# Antibody Fv variants against Immunity protein 50

The target was Immunity protein 50 from Bacteroidota, possibly a single domain of it.

Target sequence: MNFENFYWHDAIIKNIVINRNSPGIKDEIEIEIIFPNNNERVNFIFEGVYWVKMNLNFGIIADESILQAHLLKKDDKDLINLCSLWKGNVSSVELNVYEILLNSTGGKIKIIARRFKVDKL

Starting Fv, numbered sequentially along each chain: VH: DVQLQESGPSLVKPSQTLSLTCSVTGDSITNGFWSWIRKFPGNRLEYMGFVLDEEHPYYNPSLKSRISITRDTSKNQYYLDLNSVTTEDTATYYCANLVYGYWGQGTLVTVSA VL: DIVLTQSPATLSVTPGNSVSLSCRASQSVRKHLHWYQQKSHESPRLLIKYASTLNSGIPSRFSGSGSGTDFTLSINSVETEDFGMYFCQQSHNALRTFGGGTKLEIK

No experimental measurements underlie these structures or binding outcomes; all are computed predictions.

## The VH loops

In VH F33A/D53W, the original Phe33 had packed against target Leu67, Asn103 and Gly106, and Asp53 had formed a salt bridge with target Lys108. Judged against the starting design, the pair was predicted to weaken binding greatly and was discarded. The variant could not be placed reliably on the target. Lost aromatic packing, lost charge pairing or tryptophan's bulk could each have been responsible.

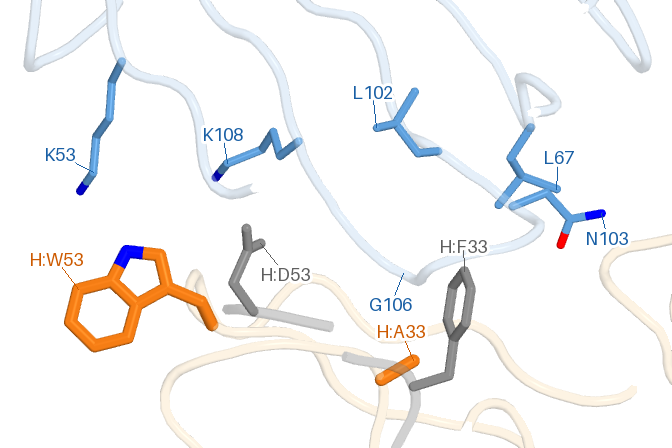
VH F33A/D53W, laid onto the earlier design's pose near target Leu67, Asn103, Gly106 and Lys108, with old side chains gray, new ones orange and target residues blue. Each close-up shows one of several predicted models, with close polar atoms joined by dashes; the text goes by what most predictions agree on, which may be fewer bonds.

VH H56N replaced a histidine that hydrogen-bonded to target Glu99 and packed against both it and Leu101. Predicted binding rose, and the variant became the incumbent. Asn56 kept the hydrogen bond and the Leu101 contact but no longer packed against Glu99, suggesting that a compact amide suited this spot better than a ring.

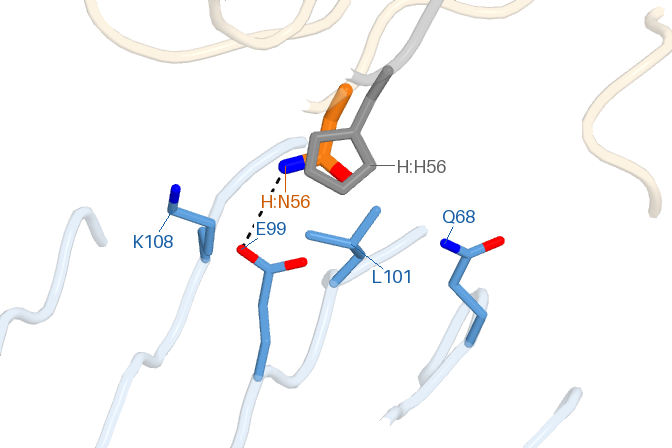
VH H56N with target Gln68, Glu99, Leu101 and Lys108.

VH Y100F removed the hydroxyl from a CDR-H3 tyrosine resting on target Ile60. The edit made little difference to modelled binding and was not kept. Phe100 still met Ile60 and also reached target Asn57, so the hydroxyl appeared dispensable.

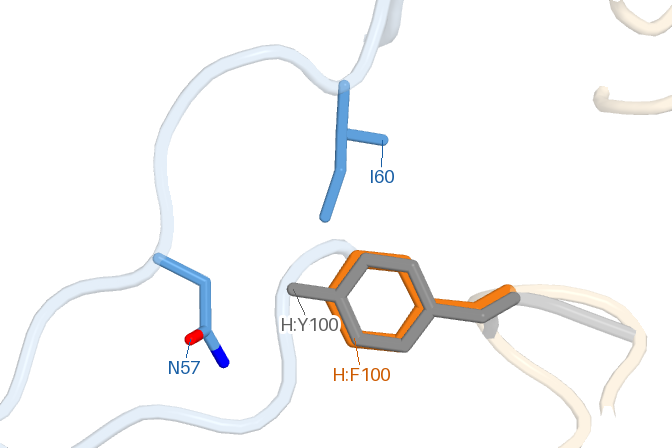
VH Y100F with target Asn57 and Ile60.

## The VL loops

VL R30M altered an arginine that engaged target Asp10 through a salt bridge, packing and a hydrogen bond to its backbone. The computed verdict was much worse binding, and the incumbent stood. No dependable binding geometry emerged. Methionine is long and flexible but uncharged, so the charge pair was probably important.

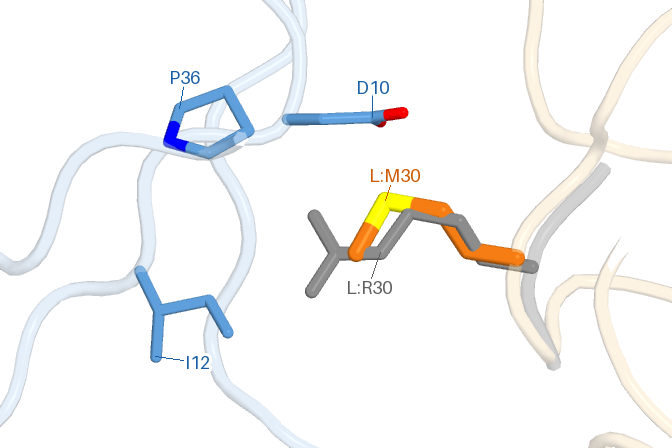
VL R30M with target Asp10, Ile12 and Pro36.

VL A94G deleted a methyl group that lay against target Leu67. The predicted binding outlook was strongly negative, and Ala94 stayed. The modelled complex became uncertain, perhaps because glycine both removed a hydrophobic contact and loosened CDR-L3.

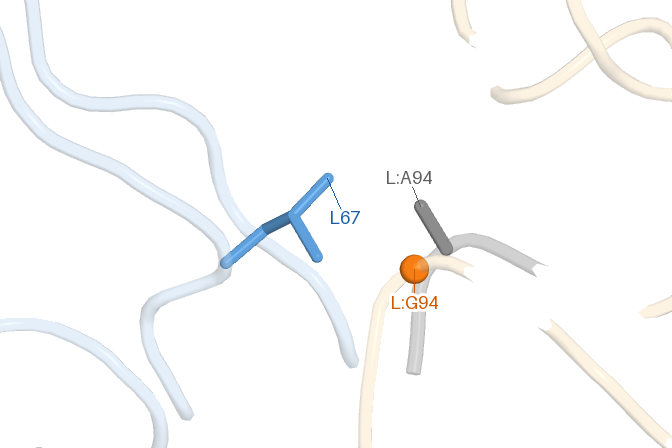
VL A94G with target Leu67.

VL R96K exchanged an arginine hydrogen-bonded to target Asn103 for another cation. Against the incumbent, it conferred far weaker predicted binding and was rejected. The variant had no well-defined position on the target. Since the charge was preserved, arginine's reach or its flat, multi-donor guanidinium group likely mattered.

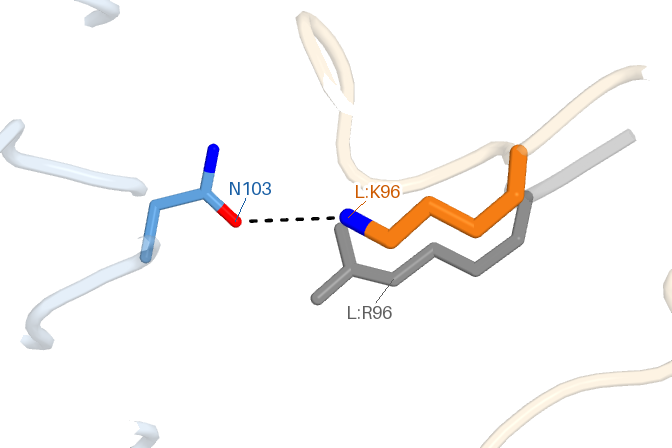
VL R96K with target Asn103.

VL S91Q lengthened a residue whose backbone hydrogen-bonded to target Asn103. Expected binding stayed level, leaving the incumbent in place. Gln91 kept that bond and added one to the Asn103 backbone, but VL His32 lost its bond to target Asp10 and VL Thr53 left target Ile61. These changes may have cancelled out.

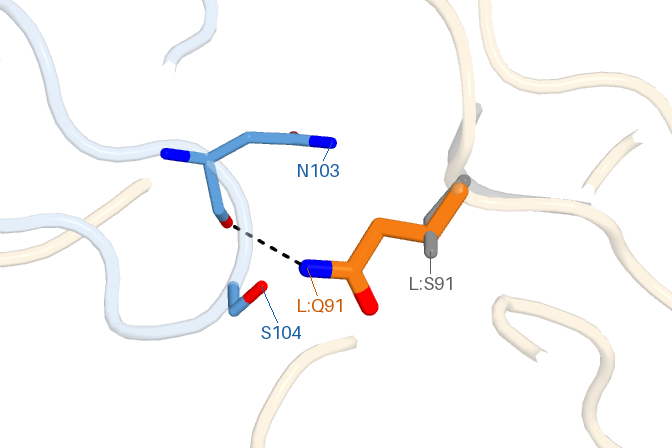
VL S91Q with target Asn103 and Ser104.

VL Y50H replaced a CDR-L2 tyrosine that packed against target Ala62 and Ser104 and hydrogen-bonded to the Ser104 backbone. The edit was a gain for predicted binding and was carried forward. His50 retained only the Ala62 contact, so the contacts did not explain the improvement.

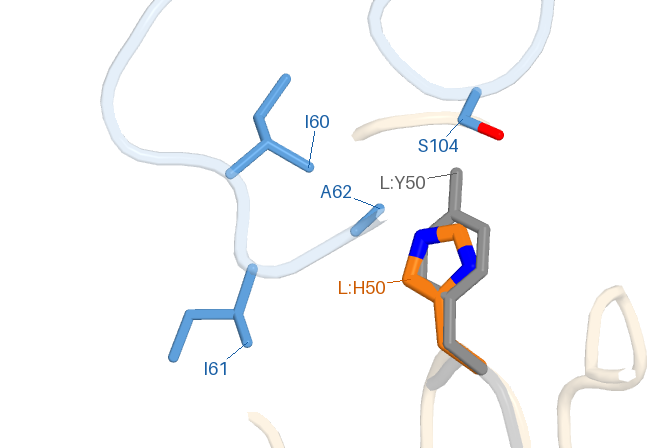
VL Y50H with target Ile60, Ile61, Ala62 and Ser104.

## CDR-L3 and the VL framework

VL A94G was next applied to the incumbent carrying VL His50, in which Ala94 still packed against target Leu67. The modelled verdict was again much poorer binding, and the edit was dropped. Gly94 only grazed Leu67, and VH Phe33 lost its packing against target Leu102. The methyl group may therefore have helped seat both chains on this hydrophobic patch.

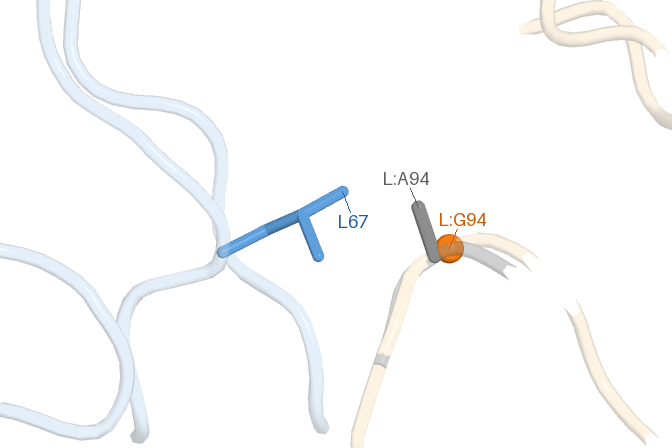
VL A94G with target Leu67.

VL H92L changed a histidine whose only steady contact by then was a hydrogen bond from its backbone to target His9. The computed outlook was positive, and this variant became the incumbent. Leu92 bonded through its backbone to both target His9 and Asn103 and packed against His9 and Asp10, although VL Arg30 stopped packing against Asp10. An aliphatic side chain apparently fitted this polar surface more closely while the backbone supplied the hydrogen bonds.

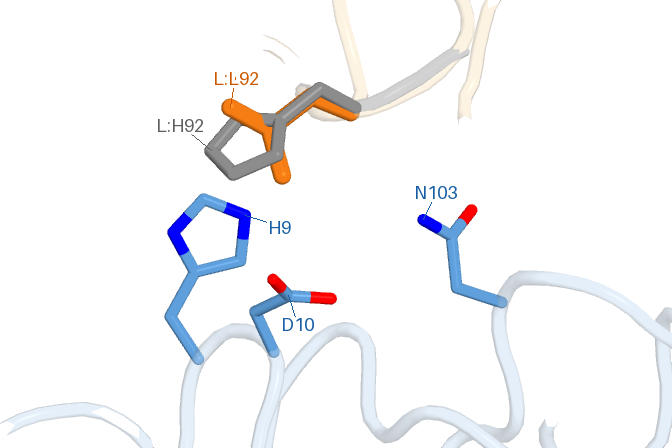
VL H92L with target His9, Asp10 and Asn103.

VL A94M enlarged the alanine lying against target Leu67. Compared with the incumbent, it was predicted to diminish binding and was not retained. Met94 reached target Gln68 as well as Leu67, but VH Val99 lost contact with target Ile60. The extra bulk may have shifted the Fv; together with the glycine results, this suggested a preference for a small side chain.

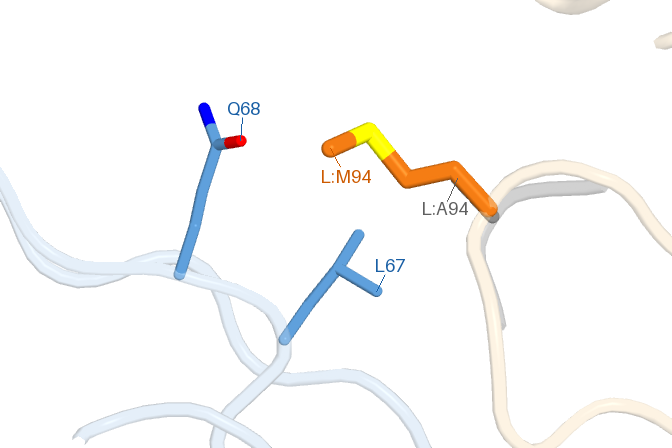
VL A94M with target Leu67 and Gln68.

VL N93D placed a negative charge on a residue that hydrogen-bonded to target His9. Predicted binding held steady, and Asn93 remained. Asp93 only brushed target His9 and Leu67, implying that the hydrogen bond contributed little in this background.

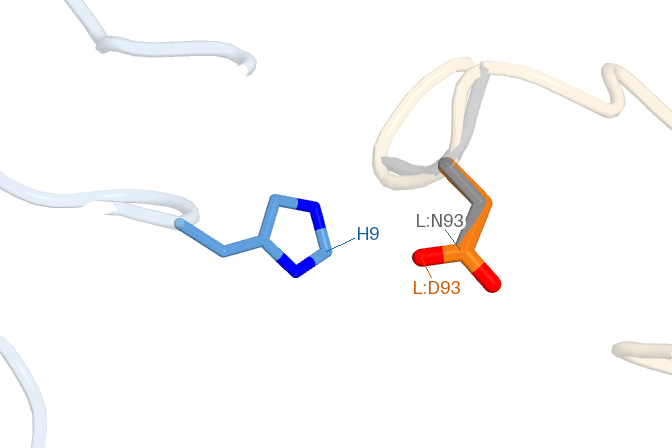
VL N93D with target His9.

VL K49R altered a framework lysine that had no consistent contact with the target. The edit proved immaterial to computed binding and was set aside. Arg49 merely skimmed target Ile60 and Ile61, nonpolar residues that presumably offered little to a cation.

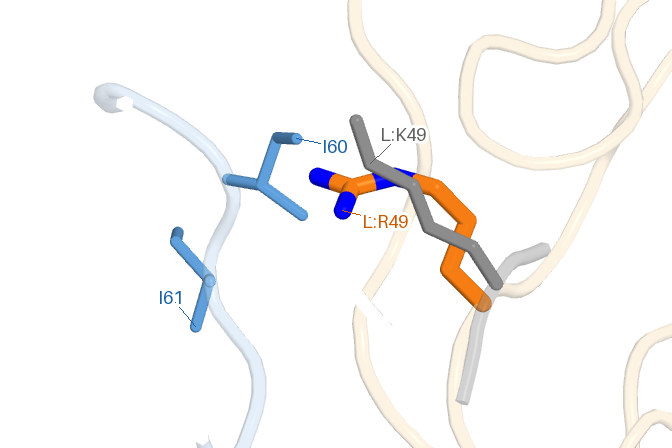
VL K49R with target Ile60 and Ile61.

## CDR-H2 and the VL loops

In VH L52W/VL S91R, the original Leu52 had packed against target Leu101 and Lys108, and the Ser91 backbone had bonded to target Asn103. The predicted verdict was improved binding, and both edits entered the incumbent. Trp52 kept leucine's contacts, extended to target Asn55 and Gly107, and hydrogen-bonded to the Gly106 backbone. Arg91 simply preserved the backbone bond.

Nearby, VH Phe33 gained packing against target Leu101 and VH Phe50 against Leu67, while VH Gly32 lost its backbone bond to target Gly106 and VH Val99 its contact with Ile60. The broad indole, which also carries a hydrogen-bond donor, plausibly suited this surface, but neither edit was tested alone.

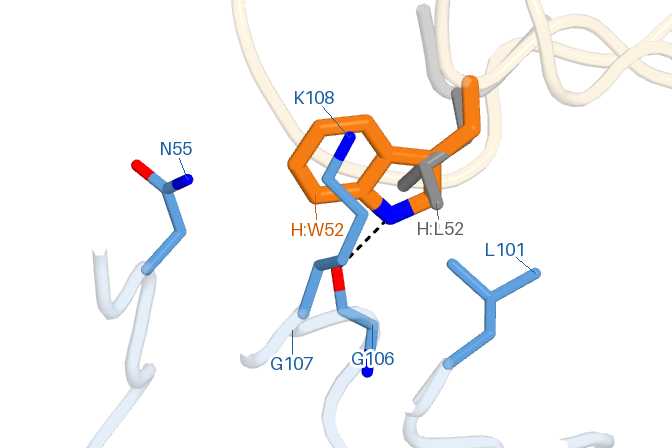
VH L52W with target Asn55, Leu101, Gly106, Gly107 and Lys108.

VH P57I/VL N93D changed a proline with no stable target contact and an asparagine that now only brushed target His9 and Leu67. The modelled binding outlook was favorable, and both edits were kept. Ile57 likewise made no stable contact, Asp93 hydrogen-bonded to target His9, and VH Asn31 gained a hydrogen bond to target Asn55. Because N93D alone had been neutral in an earlier background, the gain could have reflected a relaxed CDR-H2, a better-placed aspartate or both.

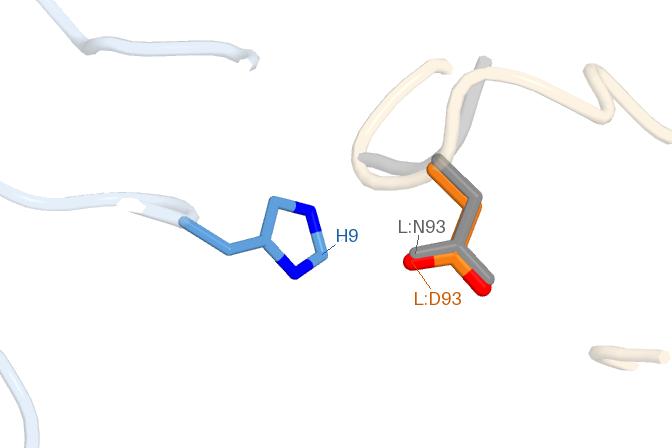
VL N93D with target His9.

VL H32F replaced a histidine hydrogen-bonded to target Asp10. Judged against the incumbent, it conferred much weaker predicted binding and was discarded. Phe32 packed against target Ser65 and Ser104 instead. VL Arg30 lost its salt bridge to Asp10, bonding to that residue's backbone and packing against target Ile12. VL Arg91 gained a bond to the target Asn103 backbone, but VL Leu92 lost its packing on target His9 and VH Asn31 its bond to target Asn55. A ring unable to hydrogen-bond probably disrupted the polar network around Asp10.

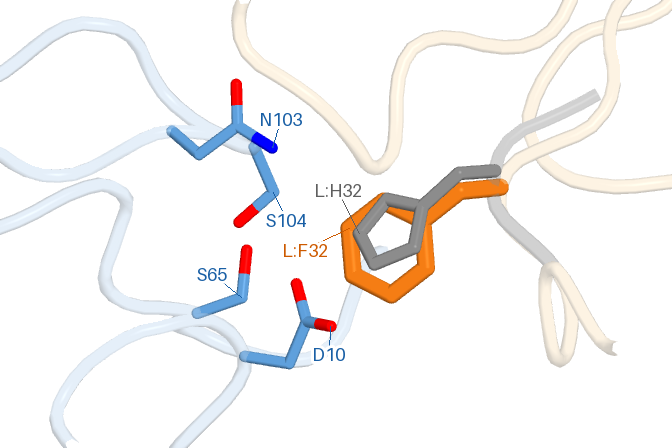
VL H32F with target Asp10, Ser65, Asn103 and Ser104.

## The resulting interface

The best design carried VH L52W/H56N/P57I and VL Y50H/S91R/H92L/N93D. It was predicted to bind far better than the starting Fv, through a confidently modelled interface.

Final sequence: VH: DVQLQESGPSLVKPSQTLSLTCSVTGDSITNGFWSWIRKFPGNRLEYMGFVWDEENIYYNPSLKSRISITRDTSKNQYYLDLNSVTTEDTATYYCANLVYGYWGQGTLVTVSA VL: DIVLTQSPATLSVTPGNSVSLSCRASQSVRKHLHWYQQKSHESPRLLIKHASTLNSGIPSRFSGSGSGTDFTLSINSVETEDFGMYFCQQRLDALRTFGGGTKLEIK

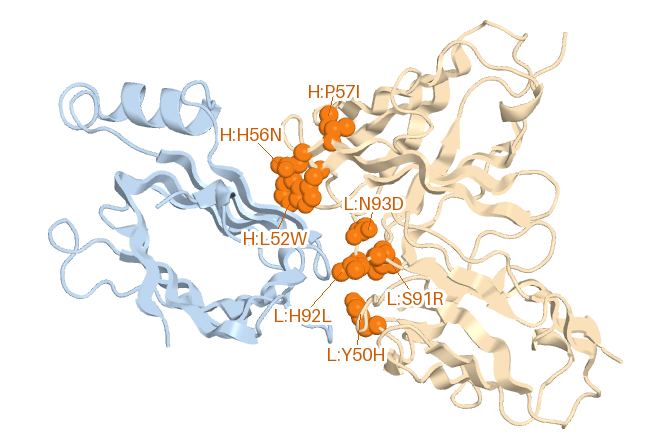
The whole final complex, with the target pale blue, the binder pale orange and side chains that differ from the start as orange spheres.

The predictions favored precise polar partners for two target residues. Asp10 called for a cation at VL 30 and a hydrogen-bonding side chain at VL 32, met by arginine and histidine. Asn103 called for arginine at VL 96, supported by backbone bonds from VL 91 and 92.

Around target Leu67 and Leu101, the favored designs offered fitted hydrophobic packing: alanine at VL 94 and aromatic rings at VH 33 and 52, with VH Asp53 pairing with target Lys108. Those VH positions were only varied in double edits, so their individual roles remained less certain. Single edits favored asparagine at VH 56 beside target Glu99, histidine at VL 50 against Ala62, and leucine at VL 92 against His9.

The predictions argued against nonpolar replacements at VL 30 or 32, lysine at VL 96, glycine or methionine at VL 94, and the VH F33A/D53W pair. Conservative edits near target Ile60 changed little, and additional contacts alone did not reliably improve predicted binding.